Researcher: Which surface of the target does this nanobody cover? The target is the major tail protein of an uncultured Caudovirales phage, or possibly one domain of it.

Target sequence: MSVICGAIASNILISCDTPMQGGTRDRAVIFNFDDISSLVFDAVNINTVEDIVLAAGKLAYQIDGKNNSIAPKASMVKVGFNNMFDHSVMMKGFDISPEIKEQLNSMKDGRFVIITENYFKGVAGNASFEIYGLTTGLEMSVLERDPNNADTQGAFDFTFTTINNKEPRLPNSLFITSYAASKAVVDSLL

Starting nanobody: QVQLVESGGGLVQAGGSLRLSCAASRRDPGLSQMAWFRQAPGKEREFVAKILWKKGRPTYGDSVKGRFTISRDNAEYLVYLQMDSLKPEDTAVYYCAAFLVEIEGGRIVQNVYWGQGTQVTVSS

Predicted complex (target, then binder):
């Protein structure tokens, strides 16, 4: 039986056994949106992704941060007649080497997907990994550096957002059977 | 459009076996997985089993794990559901589903195509 849009269909409950825990790990995985070769969604719940495969010869890349330097978020936004979602991942603290500048210059016009890892695992790890920009891609919306800013110590700050194409859903969970199996999917992209 | 045709349903006694098959009308490069669902009268459609198209990895619903086996013939675009140790509770219309991941308007979309269903009846 199909679910009617605009309705609640089940309880929203709190588990005493798995209390919420905020925060994300200081590590993310990023890849080019156009490199996606296949996706496997859960057959029942499209909010869960079980596998991602990139095109032959394409890889994802790791972004390391410190002190909460990777800050993902999602917000509902109205686009015409529809409620859609902005996905956003803010990042800071990157060095200023010519190699990093070359990467940032090449990324300013691209579309990306970012996988982050929460400290909160959920049930069996089903809340650990989240995918930002999965179906529409994230674009760099902020890239700035102020050498004299003592708060950032002169590091690069940049933000990826769904600038031109909003997402239809909240960030997907990446999950298959367990935390370990899900981590293996993420690691297979690198 | 992909059209799916199920076959192999029928009447069987409890403890017996049946093999369902599902044929896709055409090859589609966006096919990510195929699945079987079932629906008994007055009940919600229930996930039974799925198989990743490229990798061949199966996944089963809890109520059928250990009794049912899903498999595929990659070259012929066929998927099978071997149902063993059947129980009266397995009586339902079984539907084949194909999950296609496509690009529409610059975004990724999943489209699901359903077969017409095949009746499986397990008598006690």
């Amino acid at each position: 039986m199909s679910v009617i849009c605009g309705a609640i269909a089940s309880n929203i409950l709190i588990s005493c056994d798995t209390p919420m825990q905020g925060g994300t790990r200081d590590r993310a995985v990023i890849f080019n949106f156009d490199d996606i070769s296949s996706l496997v969604f859960d057959a029942v719940n499209i909010n869960t992704v079980e596998d991602i495969v990139l095109a032959a010869g394409k890889l994802a890349y790791q972004i390391d941060g410190k002190n909460n330097s990777i800050a993902p978020k999602a917000s509902m936004v109205k686009v015409g007649f529809n409620n859609m979602f902005d996905h956003s991942v803010m990042m800071k603290g990157f060095d200023i080497s010519p190699e990093i500048k070359e990467q940032l210059n090449s990324m300013k016009d691209g579309r990306f997907v970012i996988i982050t890892e929460n400290y909160f695992k959920g049930v069996a790890g089903n809340a650990s990994f989240e995918i930002y920009g999965l179906t529409t891609g994230l674009e760099m919306s902020v890239l700035e550096r102020d050498p004299n800013n003592a708060d950032t110590q002169g590091a690069f700050d940049f933000t990826f957002t769904t600038i031109n194409n909003k997402e239809p859903r909240l960030p997907n969970s990446l999950f298959i059977t367990s935390y370990a199996a899900s981590k293996a999917v993420v690691d297979s992209l690198l | 459009q992909v059209q799916l045709v199920e076959s192999g349903g029928g009447l069987v006694q409890a403890g017996g076996s049946l093999r369902l098959s599902c044929a896709a009308s055409r090859r589609d490069p966006g096919l990510s997985q195929m699945a079987w669902f079932r629906q008994a009268p007055g009940k919600e459609r229930e996930f039974v089993a799925k198989i990743l198209w490229k990798k061949g990895r199966p996944t089963y619903g809890d109520s059928v794990k250990g009794r049912f086996t899903i498999s595929r013939d990659n070259a012929e675009y066929l998927v099978y559901l071997q149902m063993d140790s059947l129980k009266p509770e397995d009586t339902a219309v079984y539907y084949c589903a194909a999950f296609l991941v496509e690009i529409e308007g610059g975004r990724i979309v999943q489209n699901v195509y359903w077969g017409q269903g095949t009746q499986v009846t397990v008598s006690s």

Modeller: It covers the strand containing target L39, V40 and F41, the loop residues A43 and V44, and the acidic pair E50 and D51. CDR3 also reaches target F33, R111 and T135. Numbering runs sequentially along each chain, without an antibody scheme. All structures and binding effects here are computed estimates, untested by experiment.

Researcher: Could V101T, in CDR3, give the binder a tighter hold on the target?

Modeller: No, the predicted hold is looser. Binder V101 rests against target L39 and F41. Threonine shifts toward S38 and hydrogen bonds to the L39 backbone, while binder F37, F47 and F99 all lose touch with target A43. New contacts elsewhere do not compensate, suggesting that this spot prefers a nonpolar side chain. Valine stays.

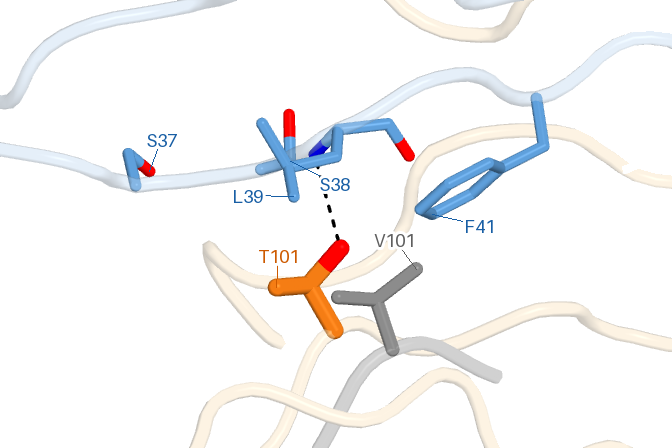
V101T beside target S38, L39 and F41, with the old side chain gray, the new one orange and target residues blue. Only one of the repeated predictions is pictured each time, with dashes for its possible hydrogen bonds; the text follows the consensus of the predictions, so the two can differ.

Researcher: Characterise the binding outcome of G30S, in CDR1.

Modeller: Binding is predicted to improve, and this mutant becomes the current lead. Neither residue makes a lasting contact with the target, so the interface offers no explanation. Serine allows fewer backbone conformations than glycine and may steady the loop.

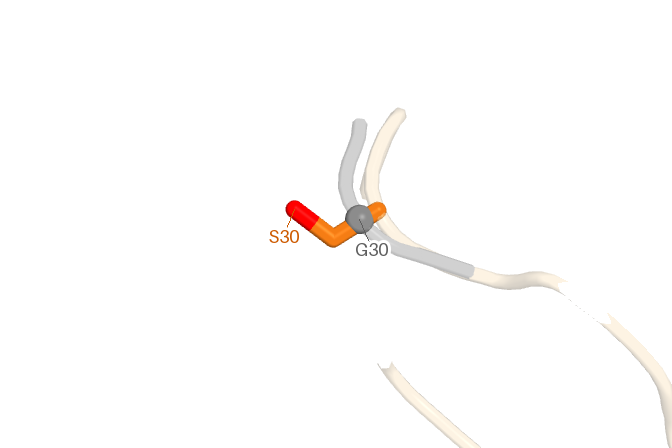
G30S, with no target residue close enough to draw.

Researcher: After I108Y, in CDR3, how well does this binder bind?

Modeller: Probably far less well, by the prediction, so isoleucine stays. Binder I108 nestles among target F33, I36, L39 and T135, and shares a backbone hydrogen bond with T135. Tyrosine keeps all that and adds a bond to the I36 backbone. However, binder G106 loses its bond to target R111, and binder F47 leaves target V44. The larger ring may displace the rest of the binder.

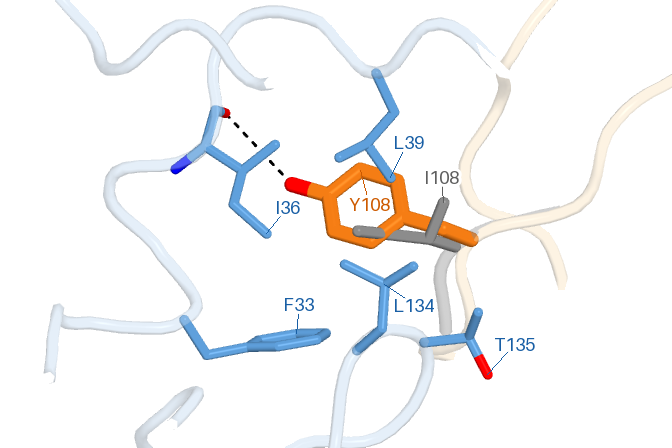
I108Y among target F33, I36, L39 and T135.

Researcher: Could F99V, also in CDR3, tighten the hold?

Modeller: No, the modelled hold is much looser, and phenylalanine is retained. Binder F99 lies against target A43, whereas the valine mutant has no reliable placement on the target. Alanine is so small that its partner may need a long side chain to reach it.

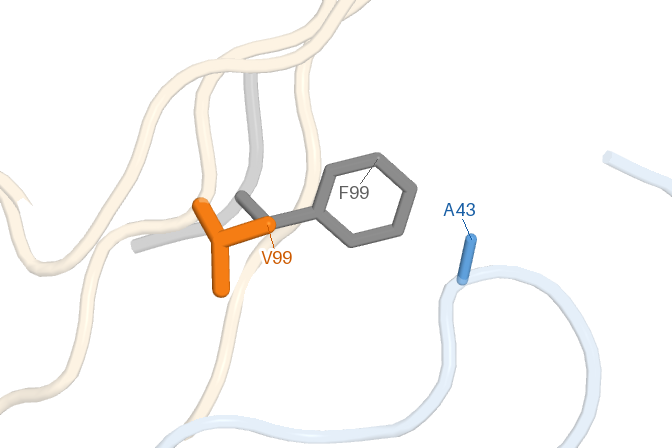
F99V near target A43.

Researcher: What is the binding outcome of G106A, in the same loop?

Modeller: Severely impaired binding is predicted, so glycine remains. The backbone of binder G106 hydrogen bonds to target R111. With alanine, the binding position becomes uncertain. The contacts do not show why one added methyl costs so much.

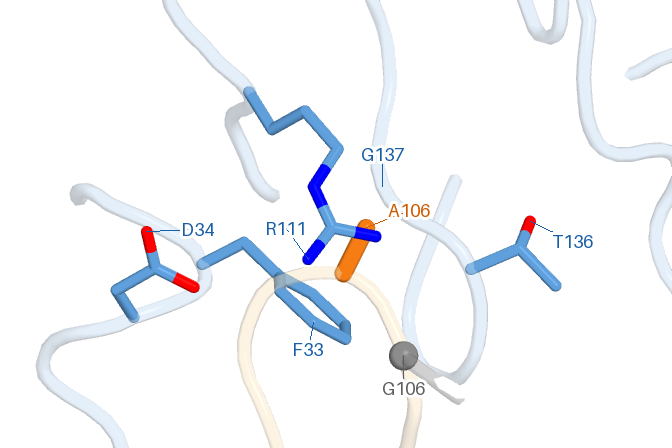
G106A laid onto the earlier design's pose, near target F33, D34, R111 and T136.

Researcher: After L52F and P58K together, both in CDR2, how well does it bind?

Modeller: It is expected to bind better, and both changes enter the current lead. Binder L52 touches target V40, and the broader phenylalanine also covers D51 and V53. Position 58 has no consistent target contact with either residue. Binder S32 and K50 gain hydrogen bonds to the backbone of target L39 and F41 respectively, and binder K54 bonds to target S37, though binder F47 leaves target V44. Wider coverage is a plausible cause, but neither change can be credited alone.

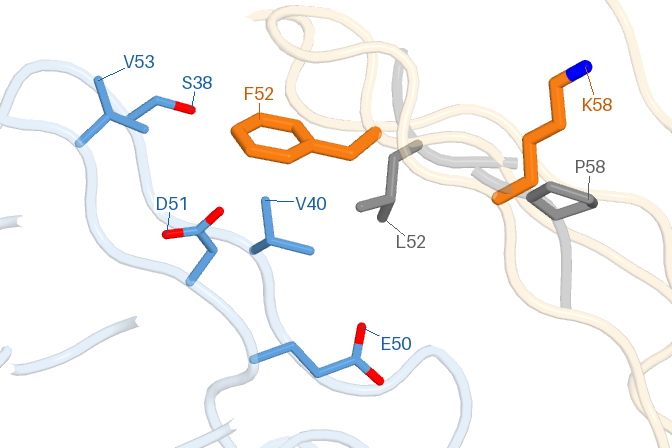
L52F and P58K, with target V40, E50, D51 and V53.

Researcher: Could S32G, in CDR1, give it a firmer grip?

Modeller: No, the computed grip is far weaker, and serine stays. Binder S32 hydrogen bonds to the backbone of target L39, while glycine only grazes S38 and L39. Binder F99 also slips off target A43. Losing the hydroxyl and loosening the loop could both contribute.

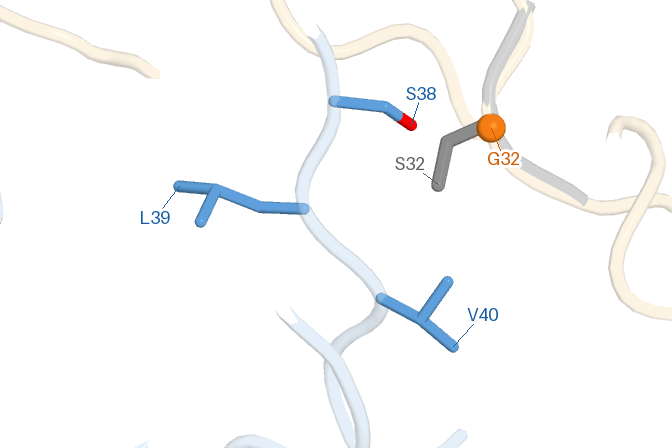
S32G beside target S38, L39 and V40.

Researcher: Characterise the outcome of Q110E, in CDR3.

Modeller: Predicted binding is greatly impaired, so glutamine is kept. Binder Q110 leans on target F41, and with glutamate the complex cannot be placed with confidence. The two side chains have nearly the same shape, which points to the cost of putting a negative charge against a nonpolar ring.

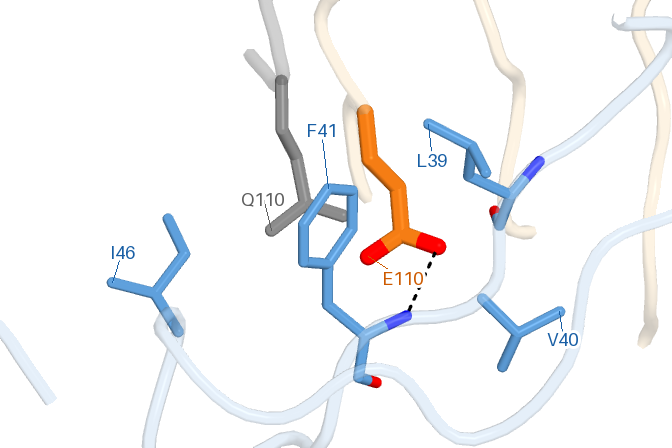
Q110E near target L39, V40, F41 and I46.

Researcher: After K54Y, in CDR2, how well does the nanobody bind?

Modeller: Probably much less well, going by the model, so lysine stays. Binder K54 hydrogen bonds to target S37 and lies against V53, but tyrosine merely brushes S38. Binder F52 trades target V53 for I176, and binder G106 loses its bond to target R111. A stiff ring seems less suited to this polar edge than a long, flexible chain.

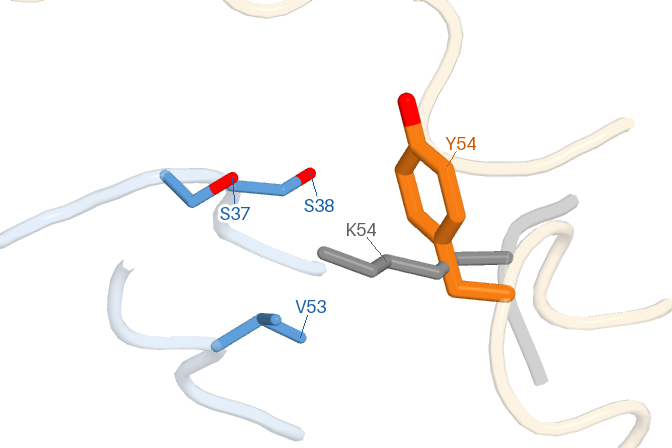
K54Y near target S37, S38 and V53.

Researcher: Could S32R in CDR1, combined with F99Y in CDR3, tighten the hold?

Modeller: No, a much looser hold is predicted, and neither change is kept. In the current lead, binder S32 bonds to the target L39 backbone and binder F99 meets target A43. The double mutant has no dependable binding position. Arginine might crowd the strand, or the tyrosine hydroxyl might lack a partner, but the two effects cannot be separated.

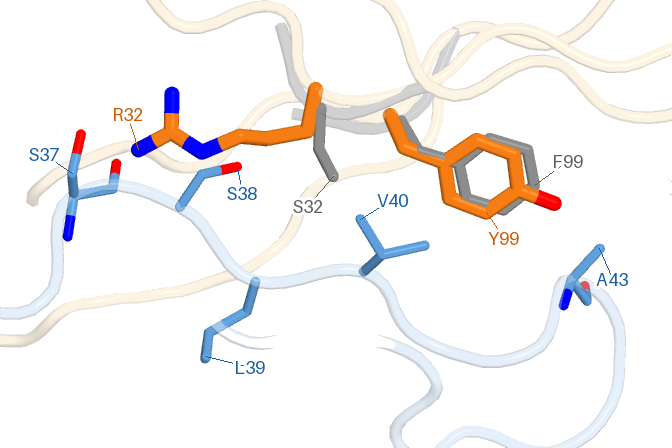
S32R and F99Y laid onto the earlier design's pose, near target S38, L39, V40 and A43.

Researcher: How would you characterise binding with F52W, in CDR2?

Modeller: Improved, in the prediction, making this the current lead. Binder F52 covers target V40, D51 and V53. Tryptophan keeps V40 and D51, gives up V53, and reaches E50 and I176, with a hydrogen bond to E50. Its broad ring and NH donor appear to suit a patch that is both nonpolar and acidic. The gain comes despite losing the bond from binder S32 to target L39 and a salt bridge from binder R57 to target D51.

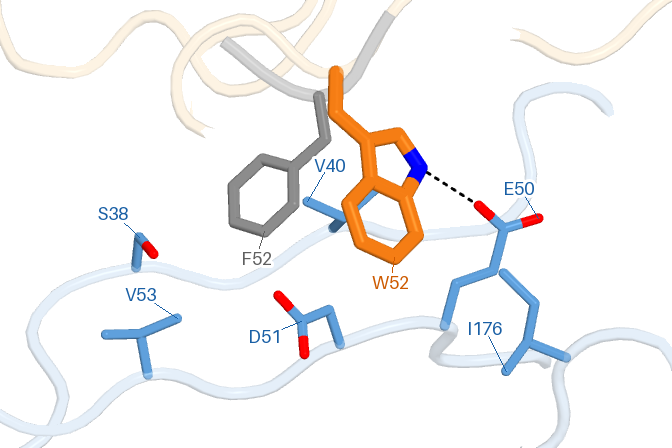
F52W among target V40, E50, D51, V53 and I176.

Researcher: After I108S, in CDR3, how well does it bind?

Modeller: The expectation is far less well, so isoleucine stays. Its packing against target F33, I36, L39 and T135 gives way to an uncertain placement of the whole binder. Serine is probably too small and polar for that pocket. Taken with the tyrosine result, this suggests a need for a medium-sized nonpolar residue.

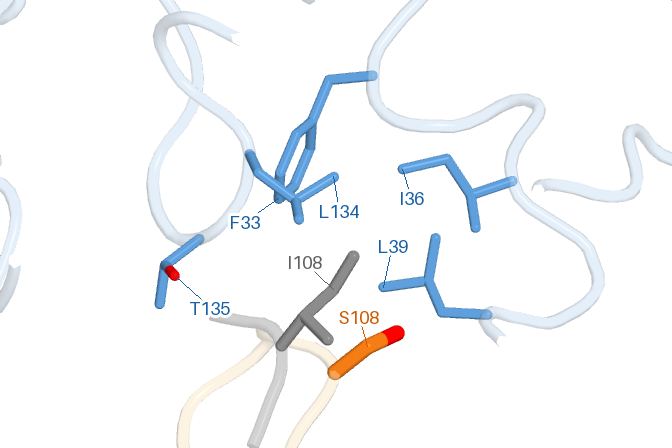
I108S among target F33, I36, L39 and T135.

Researcher: Could V101D, in CDR3, strengthen the hold?

Modeller: No, the modelled hold is much weaker, and valine remains. Valine's contact with target L39 and F41 is replaced by no trustworthy arrangement at all. Burying aspartate there would strip water from a charge, which fits the smaller penalty for polar but neutral threonine.

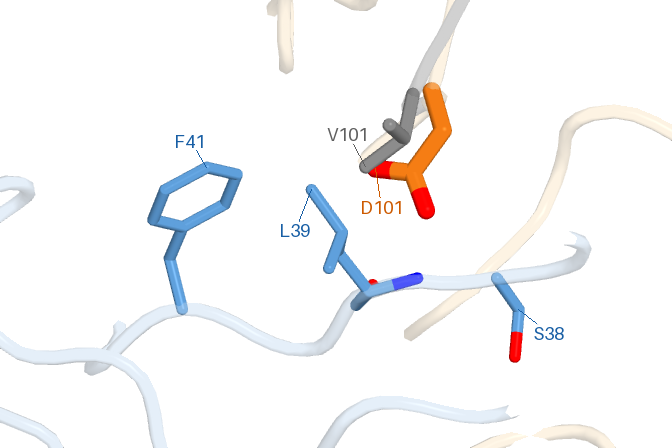
V101D laid onto the earlier design's pose, near target S38, L39 and F41.

Researcher: Characterise the binding outcome of G106D, in CDR3.

Modeller: Predicted binding is essentially unchanged, so the current lead keeps glycine. Aspartate preserves the backbone bond to target R111, adding a salt bridge to it and a hydrogen bond to target N165. Those gains may be offset by lost interactions with water. Evidently a side chain can fit here, so size alone does not explain the alanine result, which comes from an earlier lead.

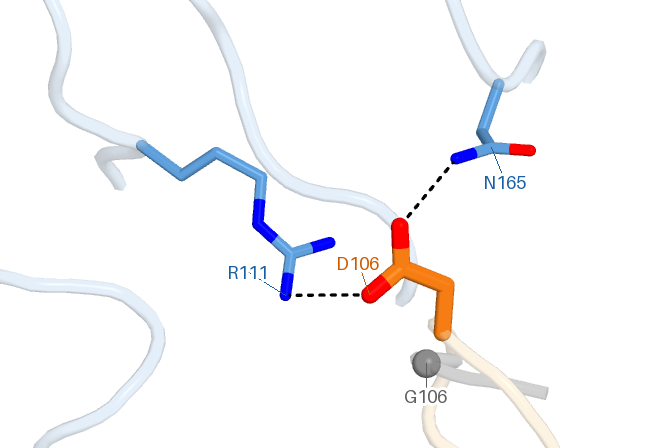
G106D beside target R111 and N165.

Researcher: After K54R, in CDR2, how well does this binder bind?

Modeller: Probably about as well as before, the model suggests, and lysine stays. In the current lead, binder K54 rests on target S38. Arginine keeps that contact and adds a hydrogen bond to S37 without clear benefit. Both are long and positively charged, which may be why this swap is tolerated where tyrosine is not.

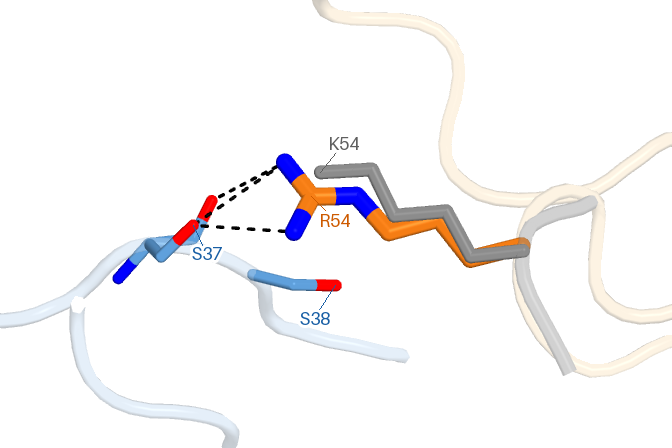
K54R beside target S37 and S38.

Researcher: Which design comes out best overall?

Modeller: The one carrying G30S, L52W and P58K. It is predicted to bind far better than the starting nanobody, with a confidently modelled interface.

Final sequence: QVQLVESGGGLVQAGGSLRLSCAASRRDPSLSQMAWFRQAPGKEREFVAKIWWKKGRKTYGDSVKGRFTISRDNAEYLVYLQMDSLKPEDTAVYYCAAFLVEIEGGRIVQNVYWGQGTQVTVSS

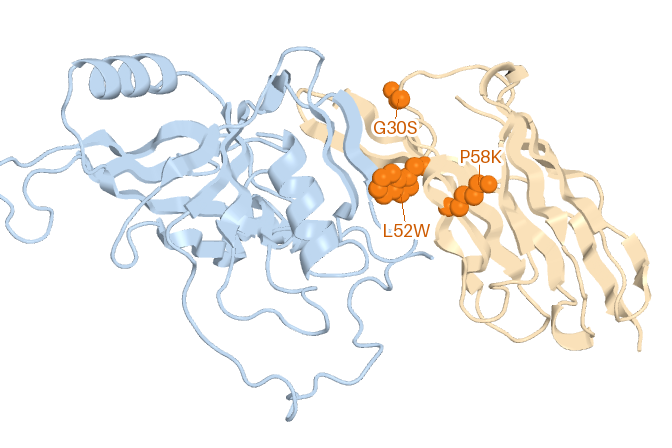
The whole final complex, with the target pale blue, the binder pale orange and side chains that differ from the start as orange spheres.

Researcher: What does this target want from a binder?

Modeller: The predictions favor a closely fitted, largely nonpolar core. That means binder I108 in the pocket by target F33, I36 and L39, binder V101 and neutral Q110 against target F41, and binder F99 joining framework F37 and F47 over target A43.

In CDR2, they favor tryptophan at 52, spanning target V40, E50, D51 and I176, and lysine or arginine at 54. Binder K50 and K55 pair with target E50 and D51 respectively, although no mutant tests them. Serine is preferred to glycine at binder 30 and 32, and glycine or aspartate serves at 106, facing target R111.

They disfavor polar residues at binder 101, negative charge at 110, valine at 99, alanine at 106, tyrosine at 54, and tyrosine or serine at 108. An extra hydrogen bond does not by itself improve predicted binding, especially when packing elsewhere is lost.